The surface this binder covers is mostly polar and rich in acidic side chains, supplied by helices, strands and the loops between them, with a few greasy patches and some basic residues mixed in. It belongs to a ribosomal protein L7Ae/L30e/S12e/Gadd45 domain-containing protein from Candidatus Fimimonas, a family whose best-known members bind RNA.

Target sequence: MKSKIESYIGFAIKKGSVVFGCDSIERYKKKIFVLLETQSLSPNSRKVMEKCSVKFDCKLFEIEDFDFLKNKNCKALAICDKSLADAIVKVKEAEDKNGEHIN

The binder is a nanobody, a single antibody domain that reaches its target mainly through three loops, CDR1, CDR2 and CDR3. Residues are numbered sequentially along each chain.

Starting binder sequence: QVQLVESGGGSVQAGGSLRLSCAASGSFSQLAIVGWFRQAPGKEREGVAALKLGSGSPYYADSVKGRFTVSLDNAKNTVYLQMNSLKPEDTALYYCAASVRYTNRVLSEDYYIYWGQGTQVTVSA

Co-folded model of the target and the binder:
């Protein structure tokens, strides 16, 4: 049972539109449309991801440690496909609205 | 880079109202959350209100719920804090802050990387 997020990441991987890992993301020379990090990412690596969000001017979301990410030993990734990134953002922002308890 | 400038602070009698403004310049699109924090003399800085920019969902500390309202003017990249029914206990230096990270811990200052200089609010009895 895959979440929508997991499925969209899978499609991005198949298209070759994902950069894996903080080091590779920092060195990436093309456009990044969304950054994703897992809950288990180290504090130092979280600071790197914040810098990348500023550098690439894109949103940064926390995601689950999906099994396929654990199998790749991956805790950070960038989505380089605009349509798939927009789809991921839409899902994450909808979760934000539904999960809010603020008036 | 993003720069935040607060305005609208001042002195008011208890029961009065003030509206604070936080004008953001620079790369506004990377911002996930704008928060308002305050620090009274001799106290720790505390989260007061926050607005998640993507969803438009507001959050308030219990001490201000029902009295304060946070809102966004997208055309001006400006977040407002409307403060009604002000009390002497609301006297503090008020800060605007912004995060690039989406989190449910919206009143924790640890997630905020951009900060304004602060604007003083003084509420007299």
């Amino acid at each position: 049972m895959k979440s929508k997020i997991e499925s969209y990441i899978g499609f991005a991987i198949k298209k070759g539109s994902v950069v894996f890992g903080c080091d590779s993301i920092e060195r990436y020379k093309k456009k990044i449309f969304v950054l994703l990090e897992t809950q288990s990412l180290s504090p130092n690596s979280r600071k790197v991801m914040e810098k990348c969000s500023v550098k690439f001017d894109c949103k940064l979301f926390e995601i689950e440690d999906f099994d396929f990410l654990k199998n790749k030993n991956c805790k950070a990734l960038a989505i380089c496909d605009k349509s798939l990134a927009d789809a991921i953002v839409k899902v994450k922002e909808a979760e934000d609205k539904n999960g809010e308890h603020i008036n | 880079q993003v720069q935040l400038v607060e305005s609208g602070g001042g002195s008011v009698q208890a029961g009065g109202s003030l509206r604070l403004s936080c004008a953001a310049s620079g790369s506004f699109s990377q911002l996930a959350i704008v928060g308002w924090f305050r620090q009274a003399p001799g106290k720790e800085r505390e989260g007061v209100a926050a607005l998640k920019l993507g969803s438009g969902s507001p959050y308030y500390a219990d001490s201000v719920k029902g009295r304060f309202t946070v809102s966004l003017d997208n055309a001006k990249n400006t977040v407002y804090l409307q403060m009604n029914s002000l009390k002497p206990e609301d006297t503090a230096l008020y800060y605007c802050a912004a995060s690039v990270r989406y989190t449910n811990r919206v009143l924790s200052e640890d997630y905020y990387i951009y900060w304004g200089q602060g604007t003083q609010v003084t509420v007299s009895a």

Every complex described here is a computed model, and each verdict on binding is read from such models, not from a measurement.

In the starting model, CDR1 residue Q30 rests against target V54. In CDR2, K52 forms a salt bridge with target D96, S55 hydrogen-bonds to D96 and touches K97, and P58 meets I102. In CDR3, V100 lies against S53, R101 forms salt bridges with E37 and E50 and hydrogen-bonds to the backbone of R46, and Y102 covers K59 and F61 while hydrogen-bonding to E93. Each round makes one edit to the working design, the best version so far.

It is through Y59→M that the binder is modified in the first round, and its predicted affinity for the target holds steady. The working design stays as it was. Y59, in CDR2, has no lasting contact with the target, and neither does M59. Exchanging an aromatic ring for a flexible, greasy chain probably matters little where neither is engaged. Elsewhere, the backbone of V100 gains a hydrogen bond to the backbone of target L60, with no visible benefit.

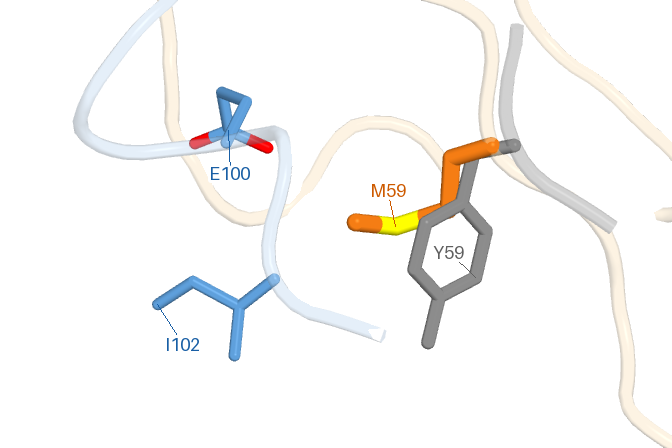
Close-up of Y59→M with target residues E100 and I102; the old side chain is gray, the new one orange and the target blue. The close-ups each come from a single predicted structure, whose polar contacts are dashed; some don't hold up in repeat predictions, and the text doesn't count them.

Bottom line on N104→E: predicted binding is unaffected, and the edit is not kept. N104, in CDR3, only grazes target D96. E104 sits near that same aspartate with a matching negative charge, which should be unfavorable, but it also lies against I102 and pairs with it backbone to backbone. The gains and the repulsion may roughly cancel.

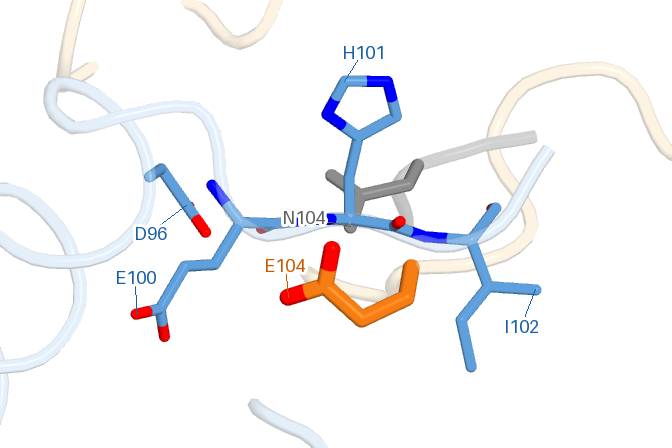
Close-up of N104→E with target residues D96, E100, H101 and I102.

Carrying S55→K, the binder is predicted to be unchanged in binding relative to the working design, which stays in place. S55, in CDR2, hydrogen-bonds to target D96 and touches K97. The model gives K55 no well-defined position, so its contacts can't be read. A lysine could attract D96 but repel K97, and the level result suggests that the serine's small contribution is not essential.

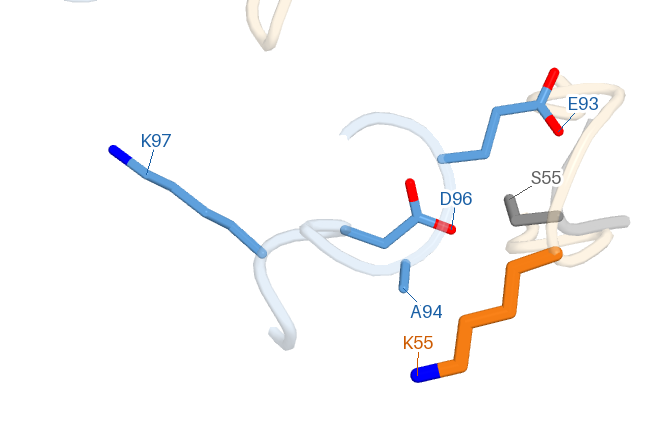
Close-up of S55→K with target residues E93, A94, D96 and K97.

The Y59→A variant's predicted affinity for the target is maintained, and the edit is set aside. This round returns to CDR2 position 59 and removes nearly the whole side chain. Neither the tyrosine nor the alanine holds a steady contact with the target, so there is little to lose, which is probably why the result is level.

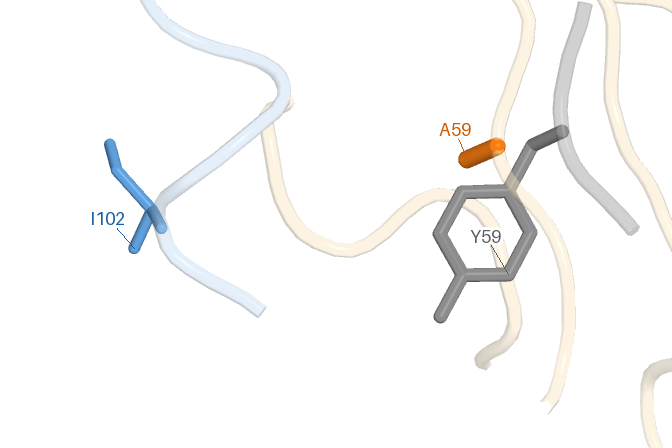
Close-up of Y59→A with target residue I102.

The V100→W variant is expected to bind the target less tightly than the working design, so V100 stays. This CDR3 valine is a small, greasy residue lying against target S53. Tryptophan is far larger, and the model can't place it with confidence. Its bulk may be hard to fit here, though without a reliable position that remains a guess.

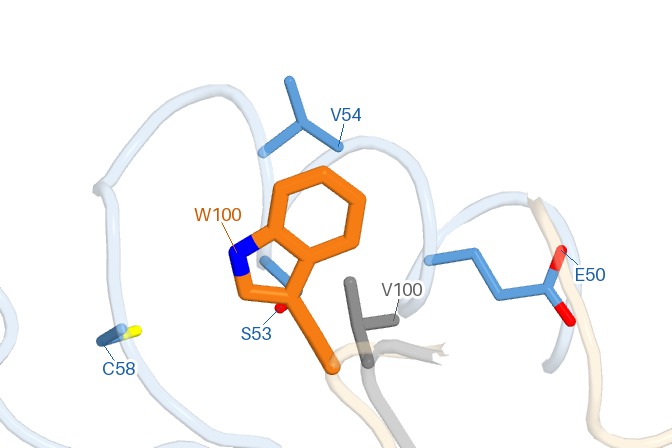
Close-up of V100→W with target residues E50, S53, V54 and C58.

It is through N104→H that the binder is next modified, and its predicted affinity holds steady. The edit is not carried forward. N104 makes only a glancing contact with target D96, and H104 makes no steady contact at all. As in the first round, V100 gains a backbone-to-backbone hydrogen bond with L60, again without a change in the verdict. With so little contact to begin with, this position probably has little influence.

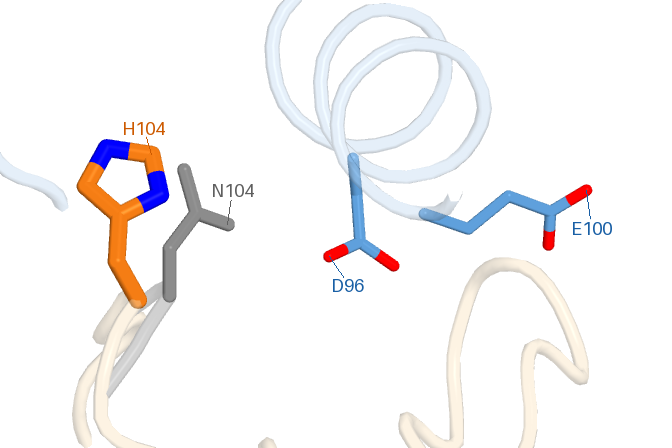
Close-up of N104→H with target residues D96 and E100.

Bottom line on Y102→Q: predicted binding is unaffected, and the working design keeps its tyrosine. Y102, in CDR3, covers target K59 and F61 and hydrogen-bonds to E93. Q102 gives up the contacts with K59 and E93 but stays on F61, adds L60, and forms backbone-to-backbone hydrogen bonds with L60 and E62. The new contacts may make up for the lost ones.

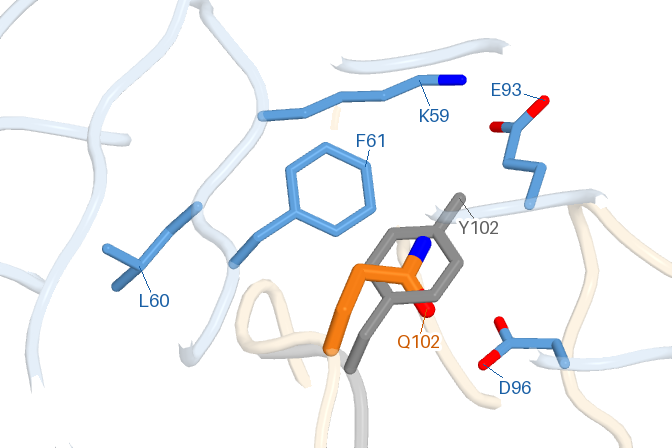
Close-up of Y102→Q with target residues K59, L60, F61, E93 and D96.

Carrying Y59→L, the binder is predicted to be unchanged in binding relative to the working design, and Y59 remains. The CDR2 tyrosine has no steady partner, while L59 just reaches target E100. A greasy leucine has little to offer a charged glutamate, so a level result is unsurprising.

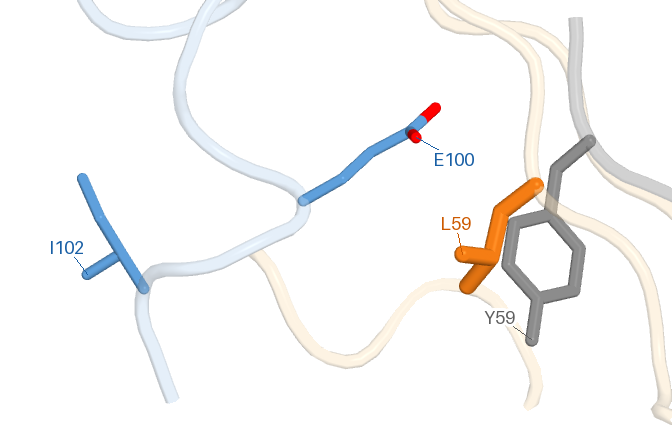
Close-up of Y59→L with target residues E100 and I102.

The V100→N variant's predicted affinity for the target increases by a large margin, and N100 joins the working design. Where V100 only lay against target S53, the polar side chain of N100 hydrogen-bonds to the backbone of S53 and C58, and its own backbone bonds to that of L60. Other contacts shift too: S27 hydrogen-bonds to D57, Y102 touches E93 and I113 meets V54, while R101 loses its salt bridge with E50. The new hydrogen bonds may help, but with so much moving at once their share is uncertain.

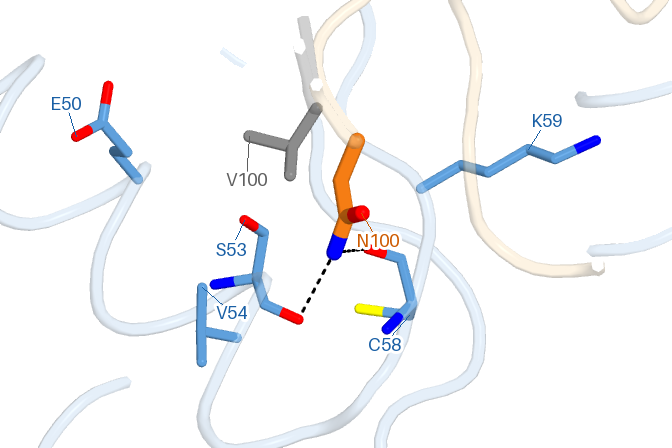
Close-up of V100→N with target residues E50, S53, V54, C58 and K59.

The S55→Q variant should, by prediction, bind the target as well as the working design, and it is not adopted. In the current model S55 lies against target D96 and K97. The longer Q55 keeps K97 but loses D96, and Y102 also comes away from D96. These losses seem to cost little, in keeping with the earlier lysine result at this CDR2 position.

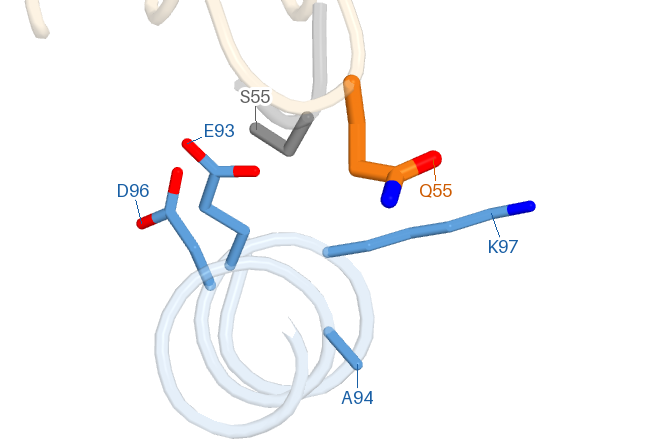
Close-up of S55→Q with target residues E93, A94, D96 and K97.

It is through Y114→L that the binder is now modified, and its predicted affinity for the target falls sharply. Y114 stays. This tyrosine, in CDR3, makes only slight contact with target V54, and L114 has no dependable position in the model. So small a contact does not explain so large a loss. The tyrosine may matter within the binder itself, but the contacts cannot show that.

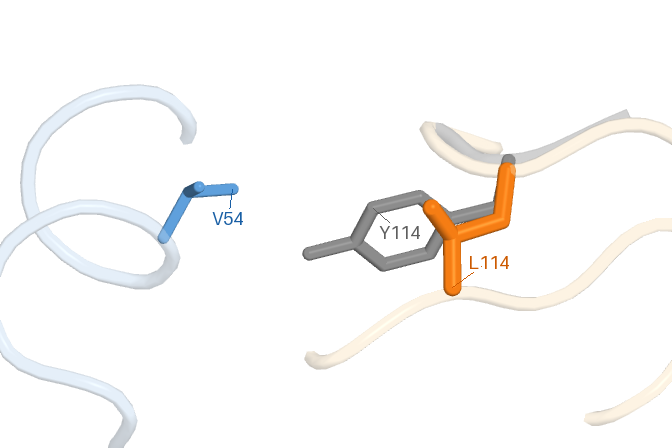
Close-up of Y114→L with target residue V54.

Bottom line on Y102→D: predicted binding is improved, and D102 enters the working design beside N100. The tyrosine had been touching target F61, E93 and D96, with a backbone-to-backbone hydrogen bond to L60. D102 keeps that bond and the contact with F61, loses E93, and places its negative charge near that of D96. Like charges repel, so the listed contacts do not account for the gain.

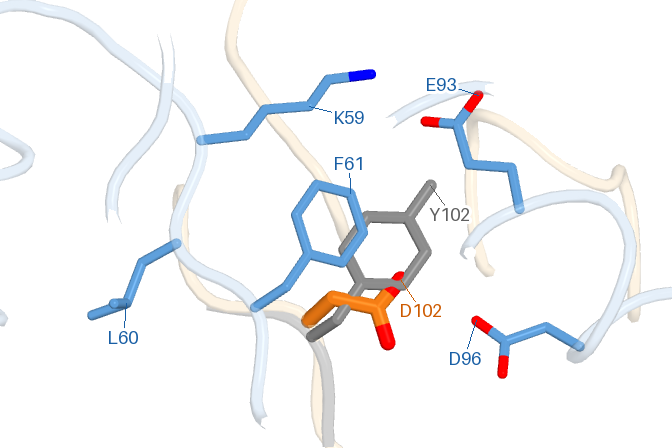
Close-up of Y102→D with target residues K59, L60, F61, E93 and D96.

Carrying G54→K, the binder is predicted to be severely impaired in binding relative to the working design, and the glycine is retained. G54, in CDR2, scarcely meets target E93. K54 lies against that glutamate, an oppositely charged partner, and R101 also moves away from the like charge of R46. Both changes look favorable, so the contacts leave the large loss unexplained.

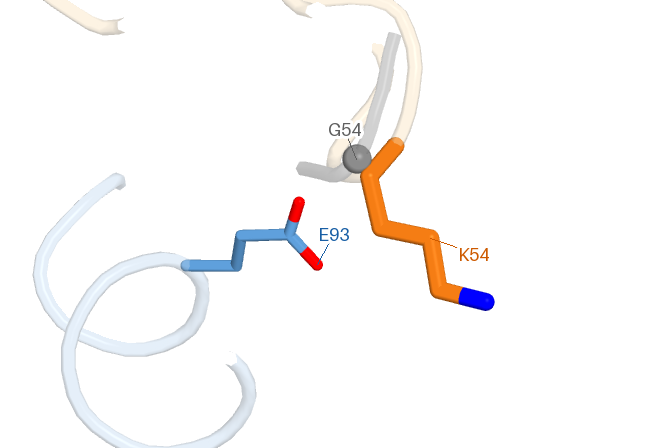
Close-up of G54→K with target residue E93.

The Q30→D variant's predicted affinity for the target decreases, and Q30 stays. This CDR1 glutamine lies against target D57 and C58. D30 keeps only D57, whose negative charge it shares, and the hydrogen bond from S27 to D57 disappears. Lost contact and repulsion between the two acids are both plausible reasons.

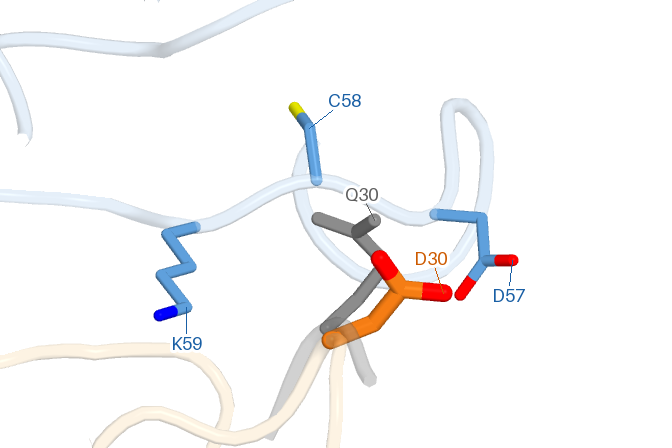
Close-up of Q30→D with target residues D57, C58 and K59.

The Q30→E variant should, by prediction, bind the target as well as the working design, but it brings no gain and is left out. E30 carries the same charge as aspartate on a longer side chain, and it retains the glutamine's contacts with both D57 and C58. That retained contact may be why it is tolerated, even though N100 loses its hydrogen bond to the backbone of S53.

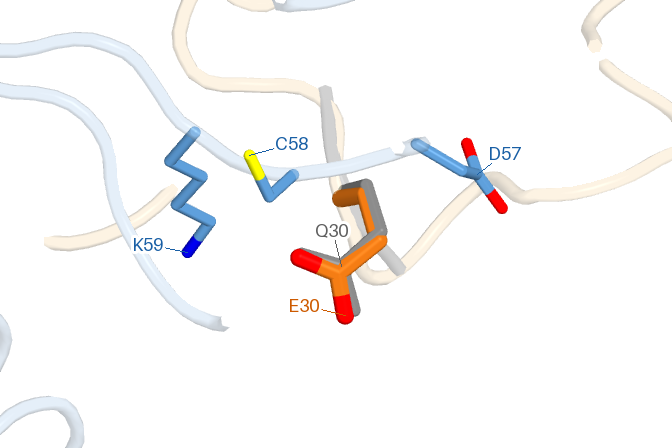
Close-up of Q30→E with target residues D57, C58 and K59.

It is through R101→S that the binder is modified here, and its predicted affinity for the target falls. The arginine is kept. R101, in CDR3, forms a salt bridge with target E37, hydrogen-bonds to the backbone of R46 and lies against L60. The short, uncharged S101 keeps only L60. Losing the positive charge beside an acidic residue is the likely cause.

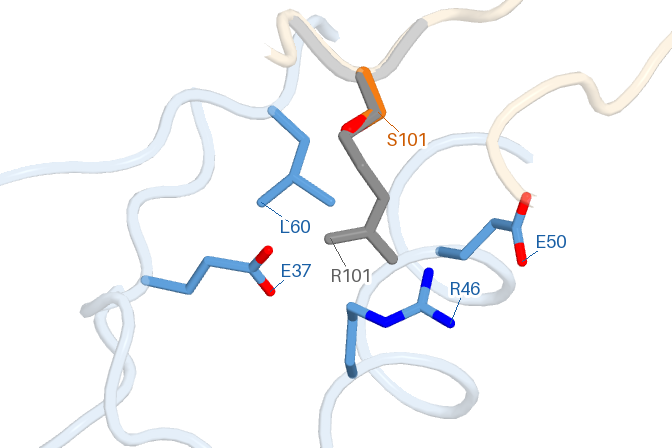
Close-up of R101→S with target residues E37, R46, E50 and L60.

Bottom line on R101→Q: poorer predicted binding, and R101 remains. Q101 is longer than serine and recovers more, with a hydrogen bond to E37 as well as contact with L60. It still lacks the arginine's charge and its bond to the backbone of R46, which suggests that polarity alone is not enough here.

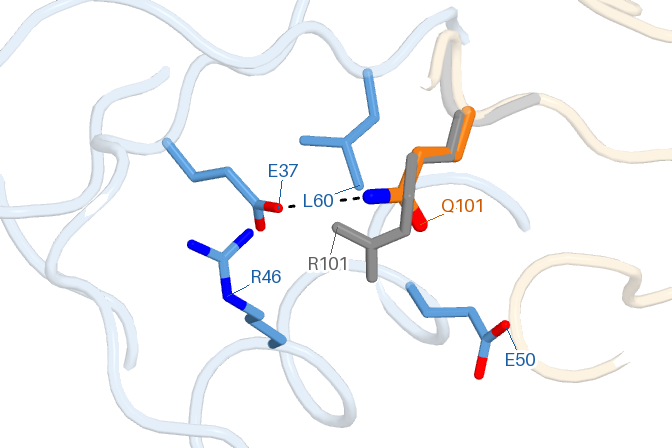
Close-up of R101→Q with target residues E37, R46, E50 and L60.

Carrying N100→L, the binder is predicted to be improved in binding relative to the working design, and L100 is carried forward with D102. The side-chain hydrogen bonds of N100 to the backbone of S53 and C58 vanish, as does its backbone bond to L60, and L100 lies against E50 instead. In CDR2, S55 gains E93 and a hydrogen bond to D96, and S57 reaches D96. In CDR1, S27 and Q30 lose their contacts with D57, and Q30 also leaves C58. The stronger CDR2 contacts may contribute, but the result shows that asparagine's hydrogen bonds are not indispensable.

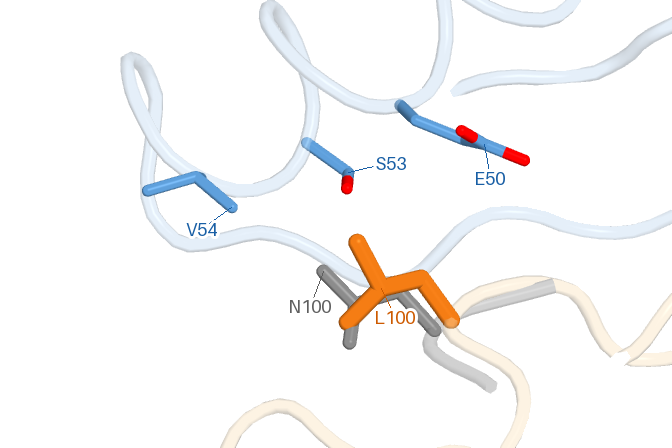
Close-up of N100→L with target residues E50, S53 and V54, the old binder laid onto the new pose.

The I113→H variant's predicted affinity for the target decreases, and I113 stays. This CDR3 isoleucine lies against target E50, while H113 only brushes it. R101 gains contact with E37, but that does not rescue the prediction. Replacing a greasy side chain with a more polar ring that makes less contact is a plausible reason.

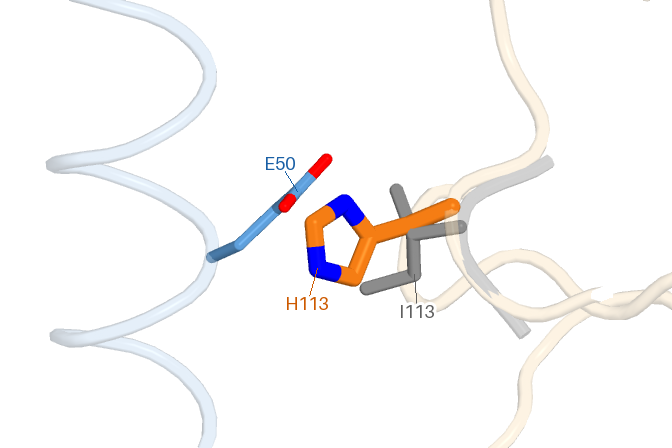
Close-up of I113→H with target residue E50.

The best design overall is therefore the one carrying L100 and D102, and it is predicted to bind far better than the starting binder. In its model, R101 holds salt bridges with both E37 and E50, K52 keeps its salt bridge with D96, and S55 and Y59 hydrogen-bond to D96. T103 and Y111 hydrogen-bond to E62, and R105 forms a salt bridge with it.

Final binder sequence: QVQLVESGGGSVQAGGSLRLSCAASGSFSQLAIVGWFRQAPGKEREGVAALKLGSGSPYYADSVKGRFTVSLDNAKNTVYLQMNSLKPEDTALYYCAASLRDTNRVLSEDYYIYWGQGTQVTVSA

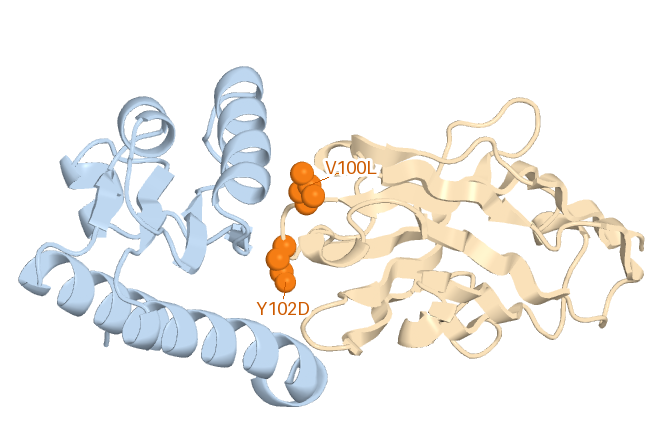
The whole final complex, with the target pale blue, the binder pale orange and the side chains that differ from the start shown as orange spheres.

What this target appears to want, above all, is positive charge set against its acidic residues. The predictions favor arginine at binder position 101, facing E37 and E50, since neither serine nor glutamine replaces it. K52 and R105 fit the same pattern against D96 and E62, though neither was varied. Position 100 is the most responsive: asparagine improves on valine and leucine improves on asparagine, while tryptophan does worse than valine. That favors a side chain of moderate size, greasy or polar, over a very bulky one, although leucine was tried only with D102 present. At position 102, aspartate is favored over tyrosine, but it was tested only beside N100 and its advantage remains unexplained. Isoleucine is preferred to histidine at 113, where greasy contact with E50 seems useful.

Some positions matter more than their contacts suggest. The predictions favor keeping Y114 and G54, and advise against leucine at the first and lysine at the second. At position 30, glutamine or glutamate is acceptable, but aspartate, close to D57, is best avoided. Positions 55, 59 and 104 tolerated every change tried, so they look like poor places to seek large gains. That tolerance was seen in earlier versions of the binder, however, and S55 and Y59 both bond to D96 in the final model, so it may not hold there.